# Side-chain recognition in a minibinder for MraZ

The target is the bacterial transcriptional regulator MraZ.

Target sequence: MFIGEYQHAIDGKGRLAIPAKFRKQLARQAVVTRGLDNCLFVYPLTEWKELAEKLAALPMSQANSRAFARLMLAGAMDVDMDSQGRVLLPEYLREYAGLKKETVVVGLFNRLEIWDRTVWEKYRTKTEKQAEQIAEQMGELGV

Starting minibinder sequence: QLNPYGFDSSALGLVLGSAMSTFAPLIPEKNFIKVAKRARKRVLKKLKELGIDNLTPEELEDKLSEKEASKLMNDVEDIVLKAISEVQNE

In silico complex, binder last:
């Protein structure tokens, strides 16, 4: 499981050091794909296989299910972590997420997310305001 | 505090937030709160059955093995997918 938030830099070749805390759990073989809100999702291969099975089971008669499955599966890239704990992020994924030099790696329990540092800070501020509204709607109004 | 949809910083908030964000493209904006409420209720029940509903994310990390965590997240994802299907068929 992945828990925590870490700041790391991408080098000139597009390599990102995985936080040391996460390296054993990610293992050598990982999958990187497009995430939501201009980030990248990184899964251990075992977790990716389970997600891919759920995507394959979605009702393909629905346009949203097909579009979601294509986004996640077609954009996915197998990556290997090198001996220094780094992964090479393909350029098309770095462009999708707007990654510059400074990044934030966030643990989301069964995956990592890779964010540009500036994009993450804006997103976090927005999300904190929405969290108060959501908690009021979920916890205090309807349960 | 570290979930992408602004759920609370508990173990519940982390696992529910991760699953909701994974499947967010399947959820029309008008249905998001209804799906989240339904899923939260069921996920909370699951966490209570496991005795982990009151843990912080850090305490959860100490209590669960990787295999147990993977199983839990798989179950949470299925709960969210079922809630999506139900809400969208109402």
């Amino acid at each position: 499981m992945f828990i925590g938030e870490y700041q790391h830099a991408i080098d000139g070749k597009g390599r990102l050091a995985i936080p040391a805390k996460f390296r054993k759990q990610l293992a050598r073989q990982a999958v990187v794909t497009r995430g939501l809100d201009n980030c990248l999702f990184v899964y251990p291969l075992t977790e990716w296989k389970e997600l891919a099975e759920k995507l394959a089971a979605l009702p393909m008669s629905q346009a949203n299910s097909r579009a979601f499955a294509r986004l996640m599966l077609a954009g996915a890239m197998d990556v290997d972590m090198d001996s220094q704990g780094r992964v090479l992020l393909p350029e098309y994924l770095r462009e999708y997420a707007g990654l510059k030099k400074e990044t934030v790696v966030v643990g989301l329990f069964n995956r990592l997310e890779i964010w540009d540092r500036t994009v993450w800070e804006k997103y976090r501020t927005k999300t904190e305001k929405q969290a108060e509204q959501i908690a009021e709607q979920m916890g205090e109004l309807g349960v | 505090q570290l979930n992408p949809y602004g759920f609370d910083s508990s173990a519940l908030g982390l696992v529910l937030g991760s699953a909701m964000s994974t499947f967010a493209p399947l959820i029309p904006e008008k249905n998001f709160i209804k799906v989240a409420k339904r899923a939260r209720k069921r996920v909370l029940k699951k966490l209570k059955e496991l005795g982990i509903d009151n843990l912080t994310p850090e305490e959860l990390e100490d209590k669960l093995s990787e295999k147990e965590a993977s199983k839990l997240m798989n179950d949470v994802e299925d709960i969210v997918l079922k809630a999506i299907s139900e809400v969208q068929n109402e």

All structures here are computed rather than measured, as is every verdict on whether a substitution strengthens, weakens or preserves binding.

## 1. E61Q and E77R

For the E61Q/E77R mutant, the predicted strength of binding shrinks. Binder Gln61 stays against target Met1 and Ile3 but loses the salt bridge to Lys21. Binder Arg77 trades a hydrogen bond with target Asn110 for a salt bridge with Glu47. It also brings positive charge beside target Lys54, which may offset that gain. The starting design remains the parent sequence.

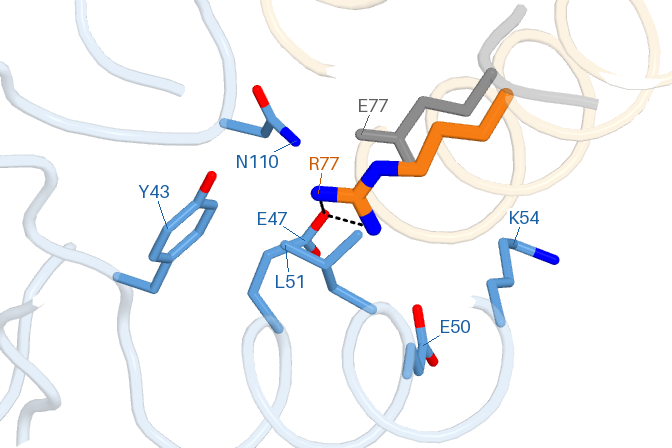
E77R near target Glu47, Lys54 and Asn110, with the old side chain gray, the new one orange and target residues blue. Here and below, any dashes link polar atoms that lie close in one sampled model; the text goes by what most predictions agree on, which may be fewer bonds.

## 2. L26R, R40K and E77K

Mutant L26R/R40K/E77K is modelled as a severely compromised binder. Binder Arg26 adds hydrogen bonds but places a charge against target Leu58 and Phe68, a surface probably better suited to leucine. Binder Lys40 shifts from target Met138 to Val143, while binder Lys77, like the arginine before it, pairs with target Glu47 beside the positive Lys54. Any of these could contribute.

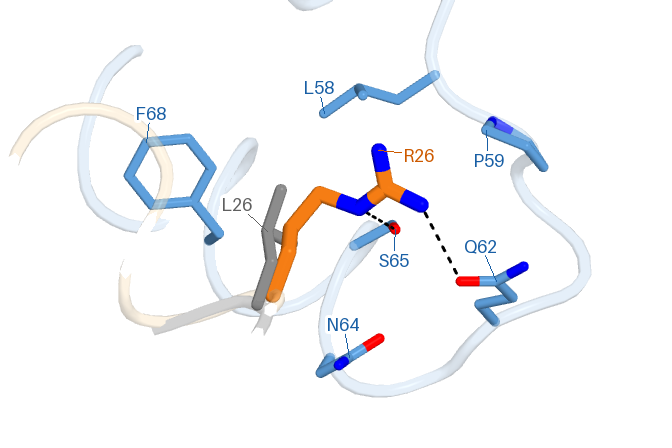
L26R near target Leu58, Gln62, Ser65 and Phe68.

## 3. P57M, E61K and M73A

With P57M, E61K and M73A, predicted binding stays put. Binder Met57 and Lys61 still lie against target Ile3, and binder Ala73 still reaches target Phe109 and Asn110. The charge reversal removes the salt bridge to target Lys21, suggesting that this pairing is dispensable. The substitutions are not carried forward.

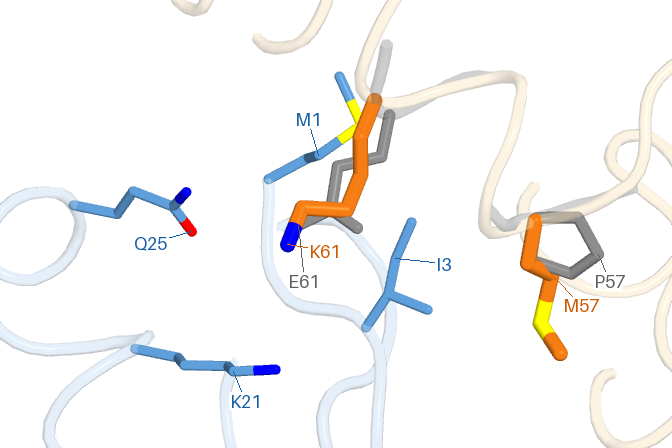
E61K and P57M near target Met1, Ile3 and Lys21.

## 4. T22N and A69S

Against the target, the T22N/A69S mutant is expected to perform worse than the parent sequence. The hydrogen bond from binder position 22 moves from target Arg111 to Tyr43. Binder Ser69 keeps alanine's contacts with target Met1 and Phe109 but introduces a hydroxyl among nonpolar groups. Either change could explain the decline.

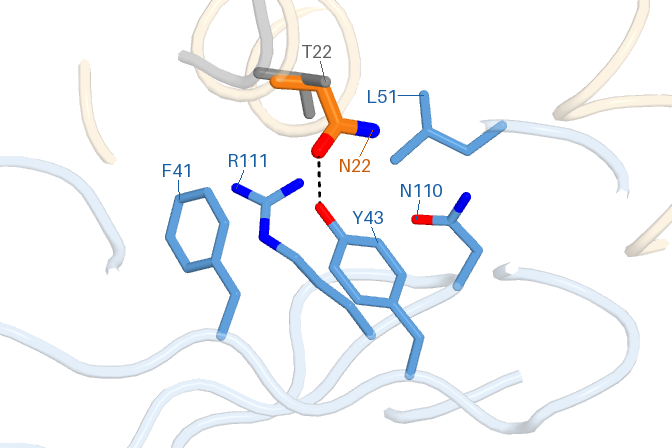
T22N near target Tyr43 and Arg111.

## 5. F23A and D78Q

What happens to computed binding with F23A and D78Q is that it falls sharply. Binder Phe23 rests against target Leu51 and Phe68, whereas alanine makes no lasting contact. Binder Gln78 remains beside target Lys54 but cannot form aspartate's salt bridge. Hydrophobic contact and charge pairing disappear together, so their costs cannot be separated.

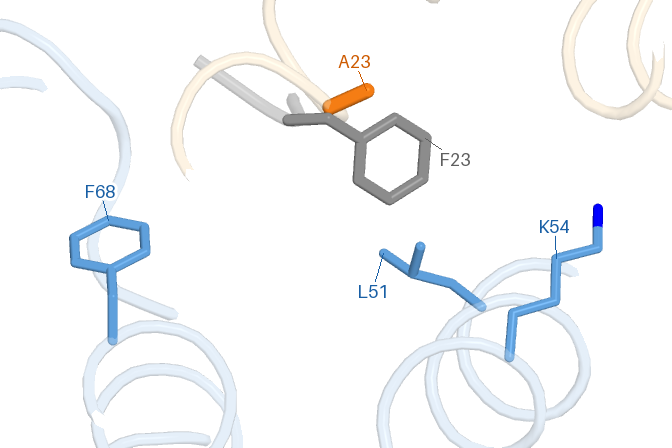
F23A near target Leu51, Lys54 and Phe68.

## 6. P4Y and S21D

Relative to the parent sequence, P4Y and S21D do essentially nothing to predicted binding. Binder Tyr4 gives up proline's contacts with target Leu108 and Tyr123 and only grazes Ile134. Binder Asp21 loses the hydrogen bond to target Arg111 and approaches the like-charged Glu113. These contacts do not explain the tolerance, and the parent sequence stands.

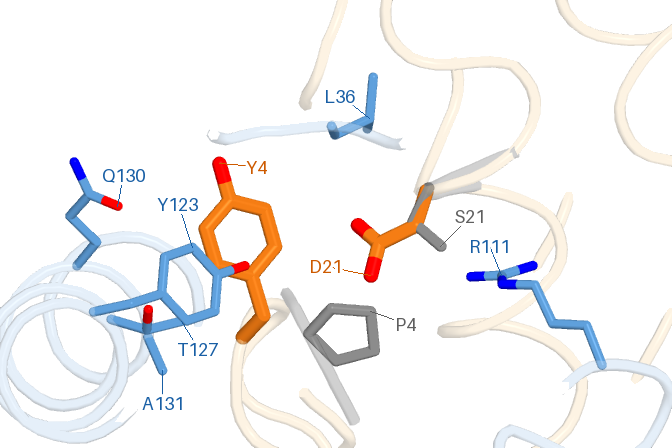
P4Y and S21D near target Arg111 and Tyr123, with the old binder overlaid on the new pose.

## 7. L14Y, P57S and L72F

For the L14Y/P57S/L72F mutant, the modelled strength of binding persists. Binder Tyr14, in helix 1, keeps target Ile3 and Leu108 as neighbours and bonds to the Gly107 backbone, but leaves Phe109. Binder Phe72 settles against that target ring, perhaps compensating, and binder Ser57 still meets target Ile3. None is adopted.

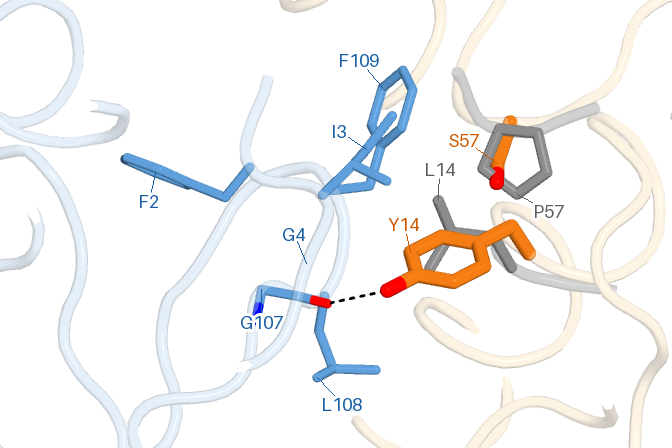
L14Y and P57S near target Ile3, Gly107, Leu108 and Phe109.

## 8. E61G and L81A

Mutant E61G/L81A is predicted to be a much poorer binder. Binder Gly61 loses the salt bridge to target Lys21 and nearly all contact with Met1 and Ile3, while binder Ala81 falls short of target Lys54. Since mutant 3 tolerates losing that bridge, lost packing is the likelier cause. Glycine may also loosen helix 3.

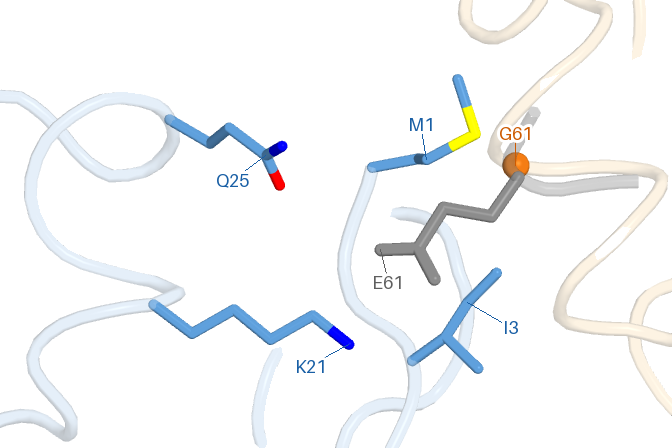
E61G near target Met1, Ile3 and Lys21.

## 9. P4M and L14F

With P4M and L14F, predicted binding goes up. Binder Phe14 retains contact with target Ile3, Leu108 and Phe109, and its larger nonpolar surface may fill this patch better than leucine does. Binder Met4, in the opening loop, lies against target Trp120 and Tyr123. Either could supply the gain, and both enter the parent sequence.

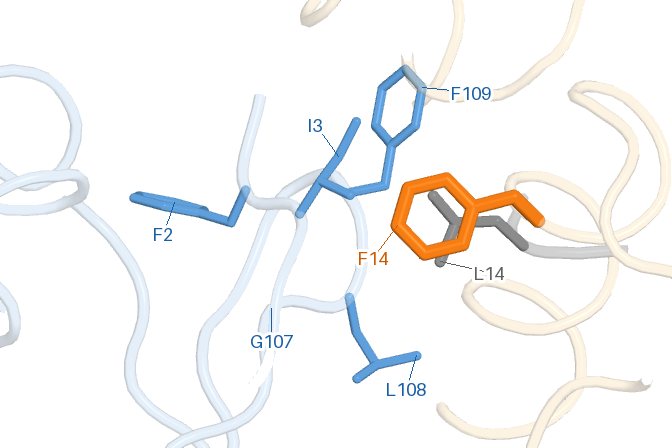
L14F near target Ile3, Leu108 and Phe109.

## 10. G6N and F23L

The G6N/F23L mutant is expected to perform worse than the new parent sequence. Binder Leu23, although hydrophobic, fails to hold target Leu51 and Phe68. This echoes alanine and suggests that the site needs the reach of a ring. Binder Asn6 has no stable partner, and nearby Met4 loses target Trp120 and Tyr123, so the loop may share responsibility.

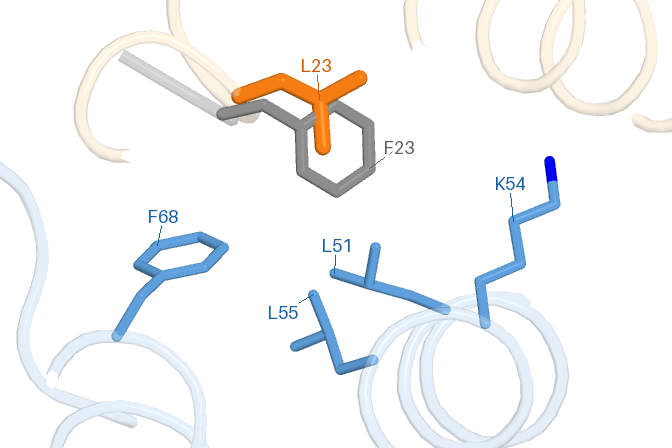
F23L near target Leu51, Leu55 and Phe68.

## 11. L2R, S18A and E77M

What happens to computed binding with L2R, S18A and E77M is that it rises. Binder Met77 loses the hydrogen bond to target Asn110 but stays against Lys54, whose hydrocarbon stem may suit a flexible, nonpolar partner. Binder Ala18 releases target Leu108 while keeping its backbone bond to Arg111, and binder Arg2 merely brushes target Ala131. With contacts mostly lost, the source of the gain is uncertain. All three join the parent sequence.

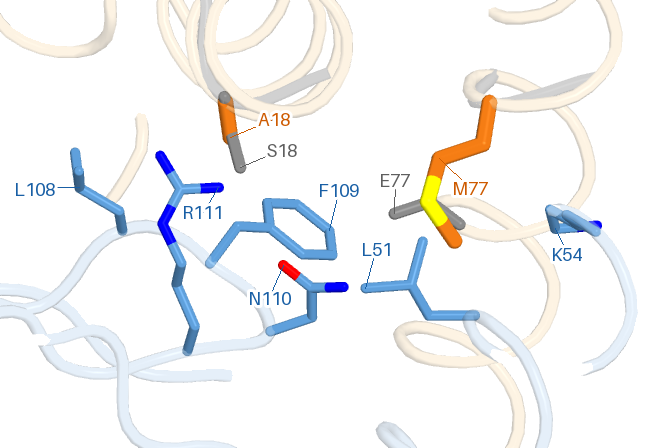
S18A and E77M near target Lys54, Leu108, Asn110 and Arg111.

## 12. M73E, L81V and Q88F

The predicted effect of M73E, L81V and Q88F is to reduce binding relative to the parent sequence. Binder Glu73 bonds to the backbone of target Met1, but its charge sits against Phe109 and near Glu47, probably an unfavorable setting. Binder Val81 and Phe88 gain target Leu58 and Gln62, respectively, while binder Phe23 and Leu26 each lose part of their hydrophobic packing.

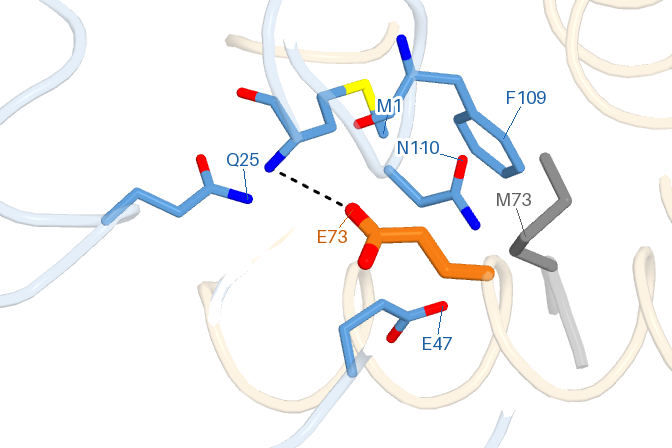
M73E near target Met1, Glu47 and Phe109.

## 13. A18S and E61R

For the A18S/E61R mutant, the expected strength of binding holds steady. Binder Ser18 forms hydrogen bonds to target Asn110 and the Leu108 backbone without evident benefit, hinting that serine and alanine serve about equally here. Binder Arg61 keeps target Met1 and Ile3 but loses Lys21, again suggesting that packing matters more than charge. The parent sequence is retained.

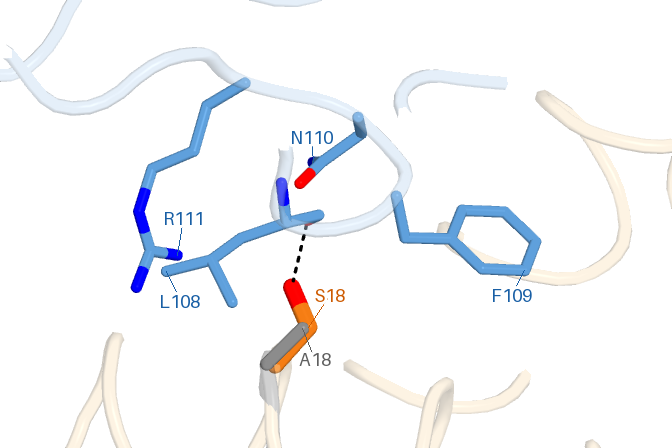
A18S near target Leu108, Asn110 and Arg111.

## 14. F7Y and A24P

Mutant F7Y/A24P is modelled as a compromised binder. Binder Tyr7 gains contact with target Met138, and binder Pro24 sits more firmly against target Leu36, so the contacts do not account for the loss. A proline next to binder Pro25 might strain helix 1.

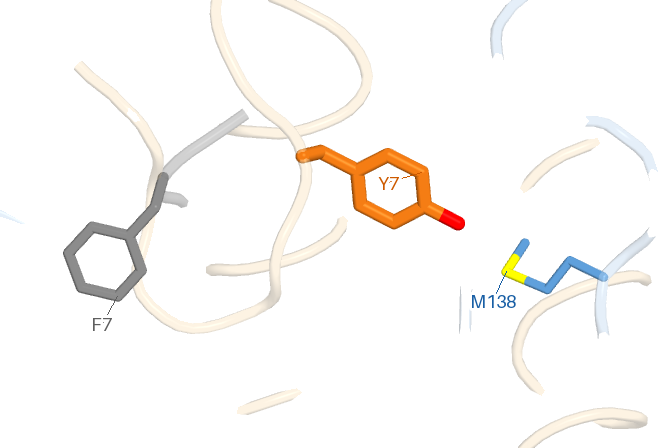
F7Y near target Met138, with the old binder overlaid on the new pose.

## 15. N3T and K37Y

With N3T and K37Y, predicted binding goes down. Binder Tyr37 lies against target Met138 and Leu141 but lacks lysine's hydrogen bond to the Gln137 backbone, and binder Ala36 parts from target Met138. Because binder position 3 only skims the target in either form, the disturbance along helix 2 is the more plausible cause.

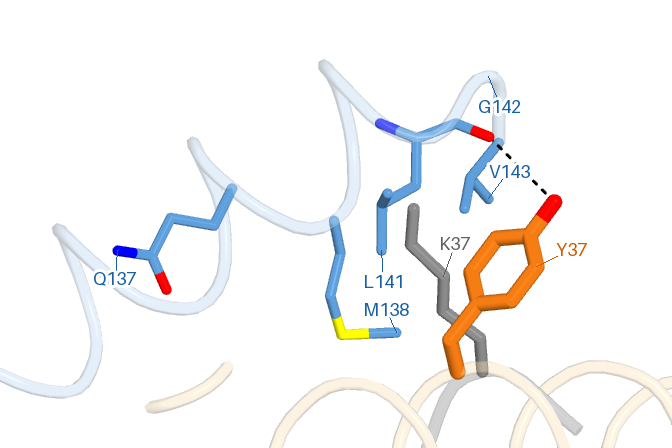
K37Y near target Gln137, Met138 and Leu141.

## 16. F14M, F32V and M77L

Against the target, the F14M/F32V/M77L mutant is computed to perform worse than the parent sequence. Binder Met14 keeps target Ile3 and Phe109 but loses Leu108, and binder Val32 no longer reaches target Ile134. Binder Leu77 preserves contact with target Lys54, which points tentatively to the missing aromatic rings.

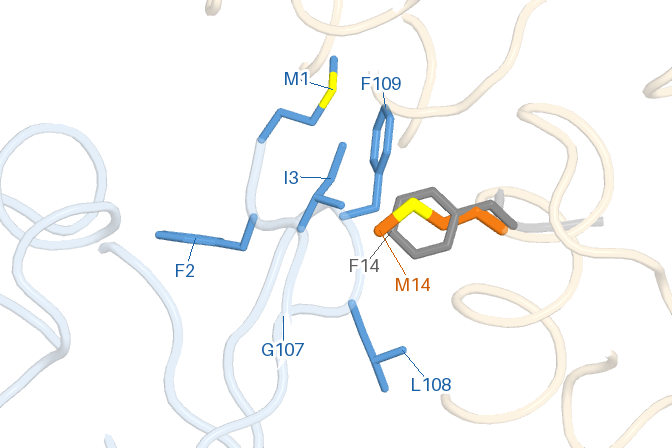
F14M near target Ile3, Leu108 and Phe109.

## 17. F7Y and N74Y

What happens to modelled binding with F7Y and N74Y is that it declines. Binder Tyr74 adds hydrogen bonds to target Glu47 while keeping Glu50 and Lys54, and binder Tyr7 finds no lasting partner. Elsewhere, binder helix 2 loses contacts with target Ile134, Gln137 and Met138, possibly outweighing the local gain. F7Y also occurs in mutant 14 and may itself be unfavorable.

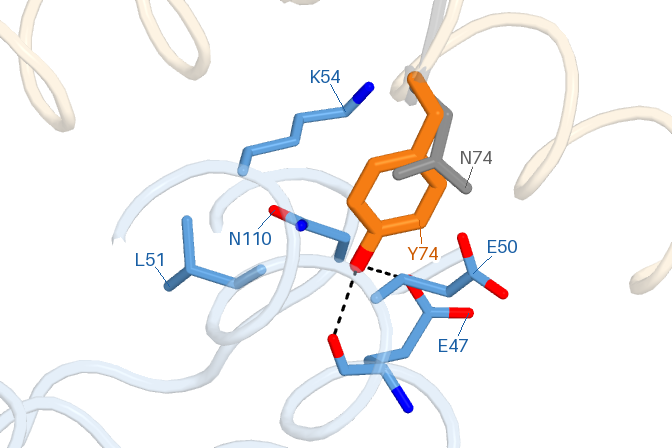
N74Y near target Glu47, Glu50 and Lys54.

## 18. R2P and Y5A

R2P and Y5A do essentially nothing to predicted binding relative to the parent sequence. Binder Arg2 only grazes target Ala131, as binder Tyr5 does target Leu108 and Ile134. Their replacements make no persistent contact, suggesting that these loop side chains contribute little. Neither substitution is kept.

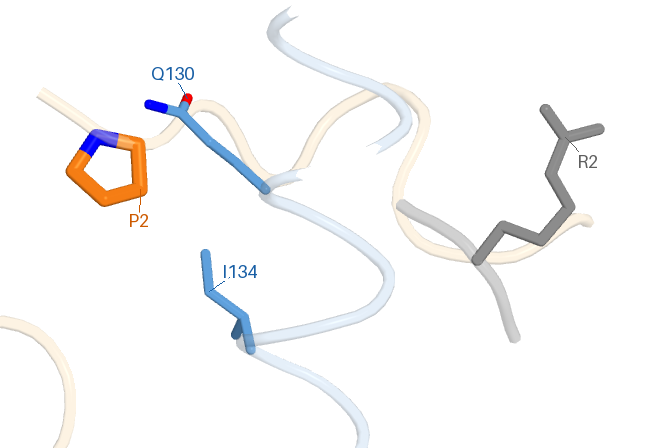
R2P near target Gln130 and Ile134, with the old binder overlaid on the new pose.

## The resulting design

The best design overall is mutant 11, which carries L2R, P4M, L14F, S18A and E77M. It is predicted to bind better than the starting design, and its interface is modelled with confidence.

Final sequence: QRNMYGFDSSALGFVLGAAMSTFAPLIPEKNFIKVAKRARKRVLKKLKELGIDNLTPEELEDKLSEKEASKLMNDVMDIVLKAISEVQNE

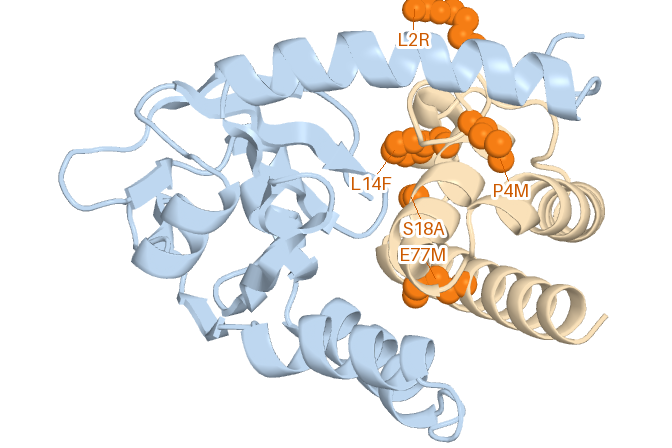
The final complex, with the target pale blue, the binder pale orange and side chains that differ from the start as orange spheres.

## What MraZ asks of a binder

Every mutant combines substitutions, so preferences at single positions are inferences. The predictions chiefly favor large nonpolar side chains on binder helix 1: Phe14 against target Ile3, Leu108 and Phe109; Phe23 against target Leu51 and Phe68; and Leu26 against target Leu58 and Phe68. They also favor keeping binder Thr22 bonded to target Arg111 and, on helix 2, binder Phe32 against target Ile134 and binder Lys37 bonded to the backbone of target Gln137.

Around target Lys54, the favored binder arrangement is an uncharged Met77, an acidic Asp78 and a nonpolar Leu81. Binder position 61 appears to need a side chain long enough to reach target Met1 and Ile3, with either charge accepted. Binder positions 2, 5, 18 and 57 seem more permissive.

The predictions disfavor mutants that shrink the aromatic anchors, truncate binder positions 61 and 81, or introduce positive charge at 26 and 77 or negative charge at 73. Extra hydrogen bonds and salt bridges repeatedly accompany no predicted gain, so preserving hydrophobic packing takes priority.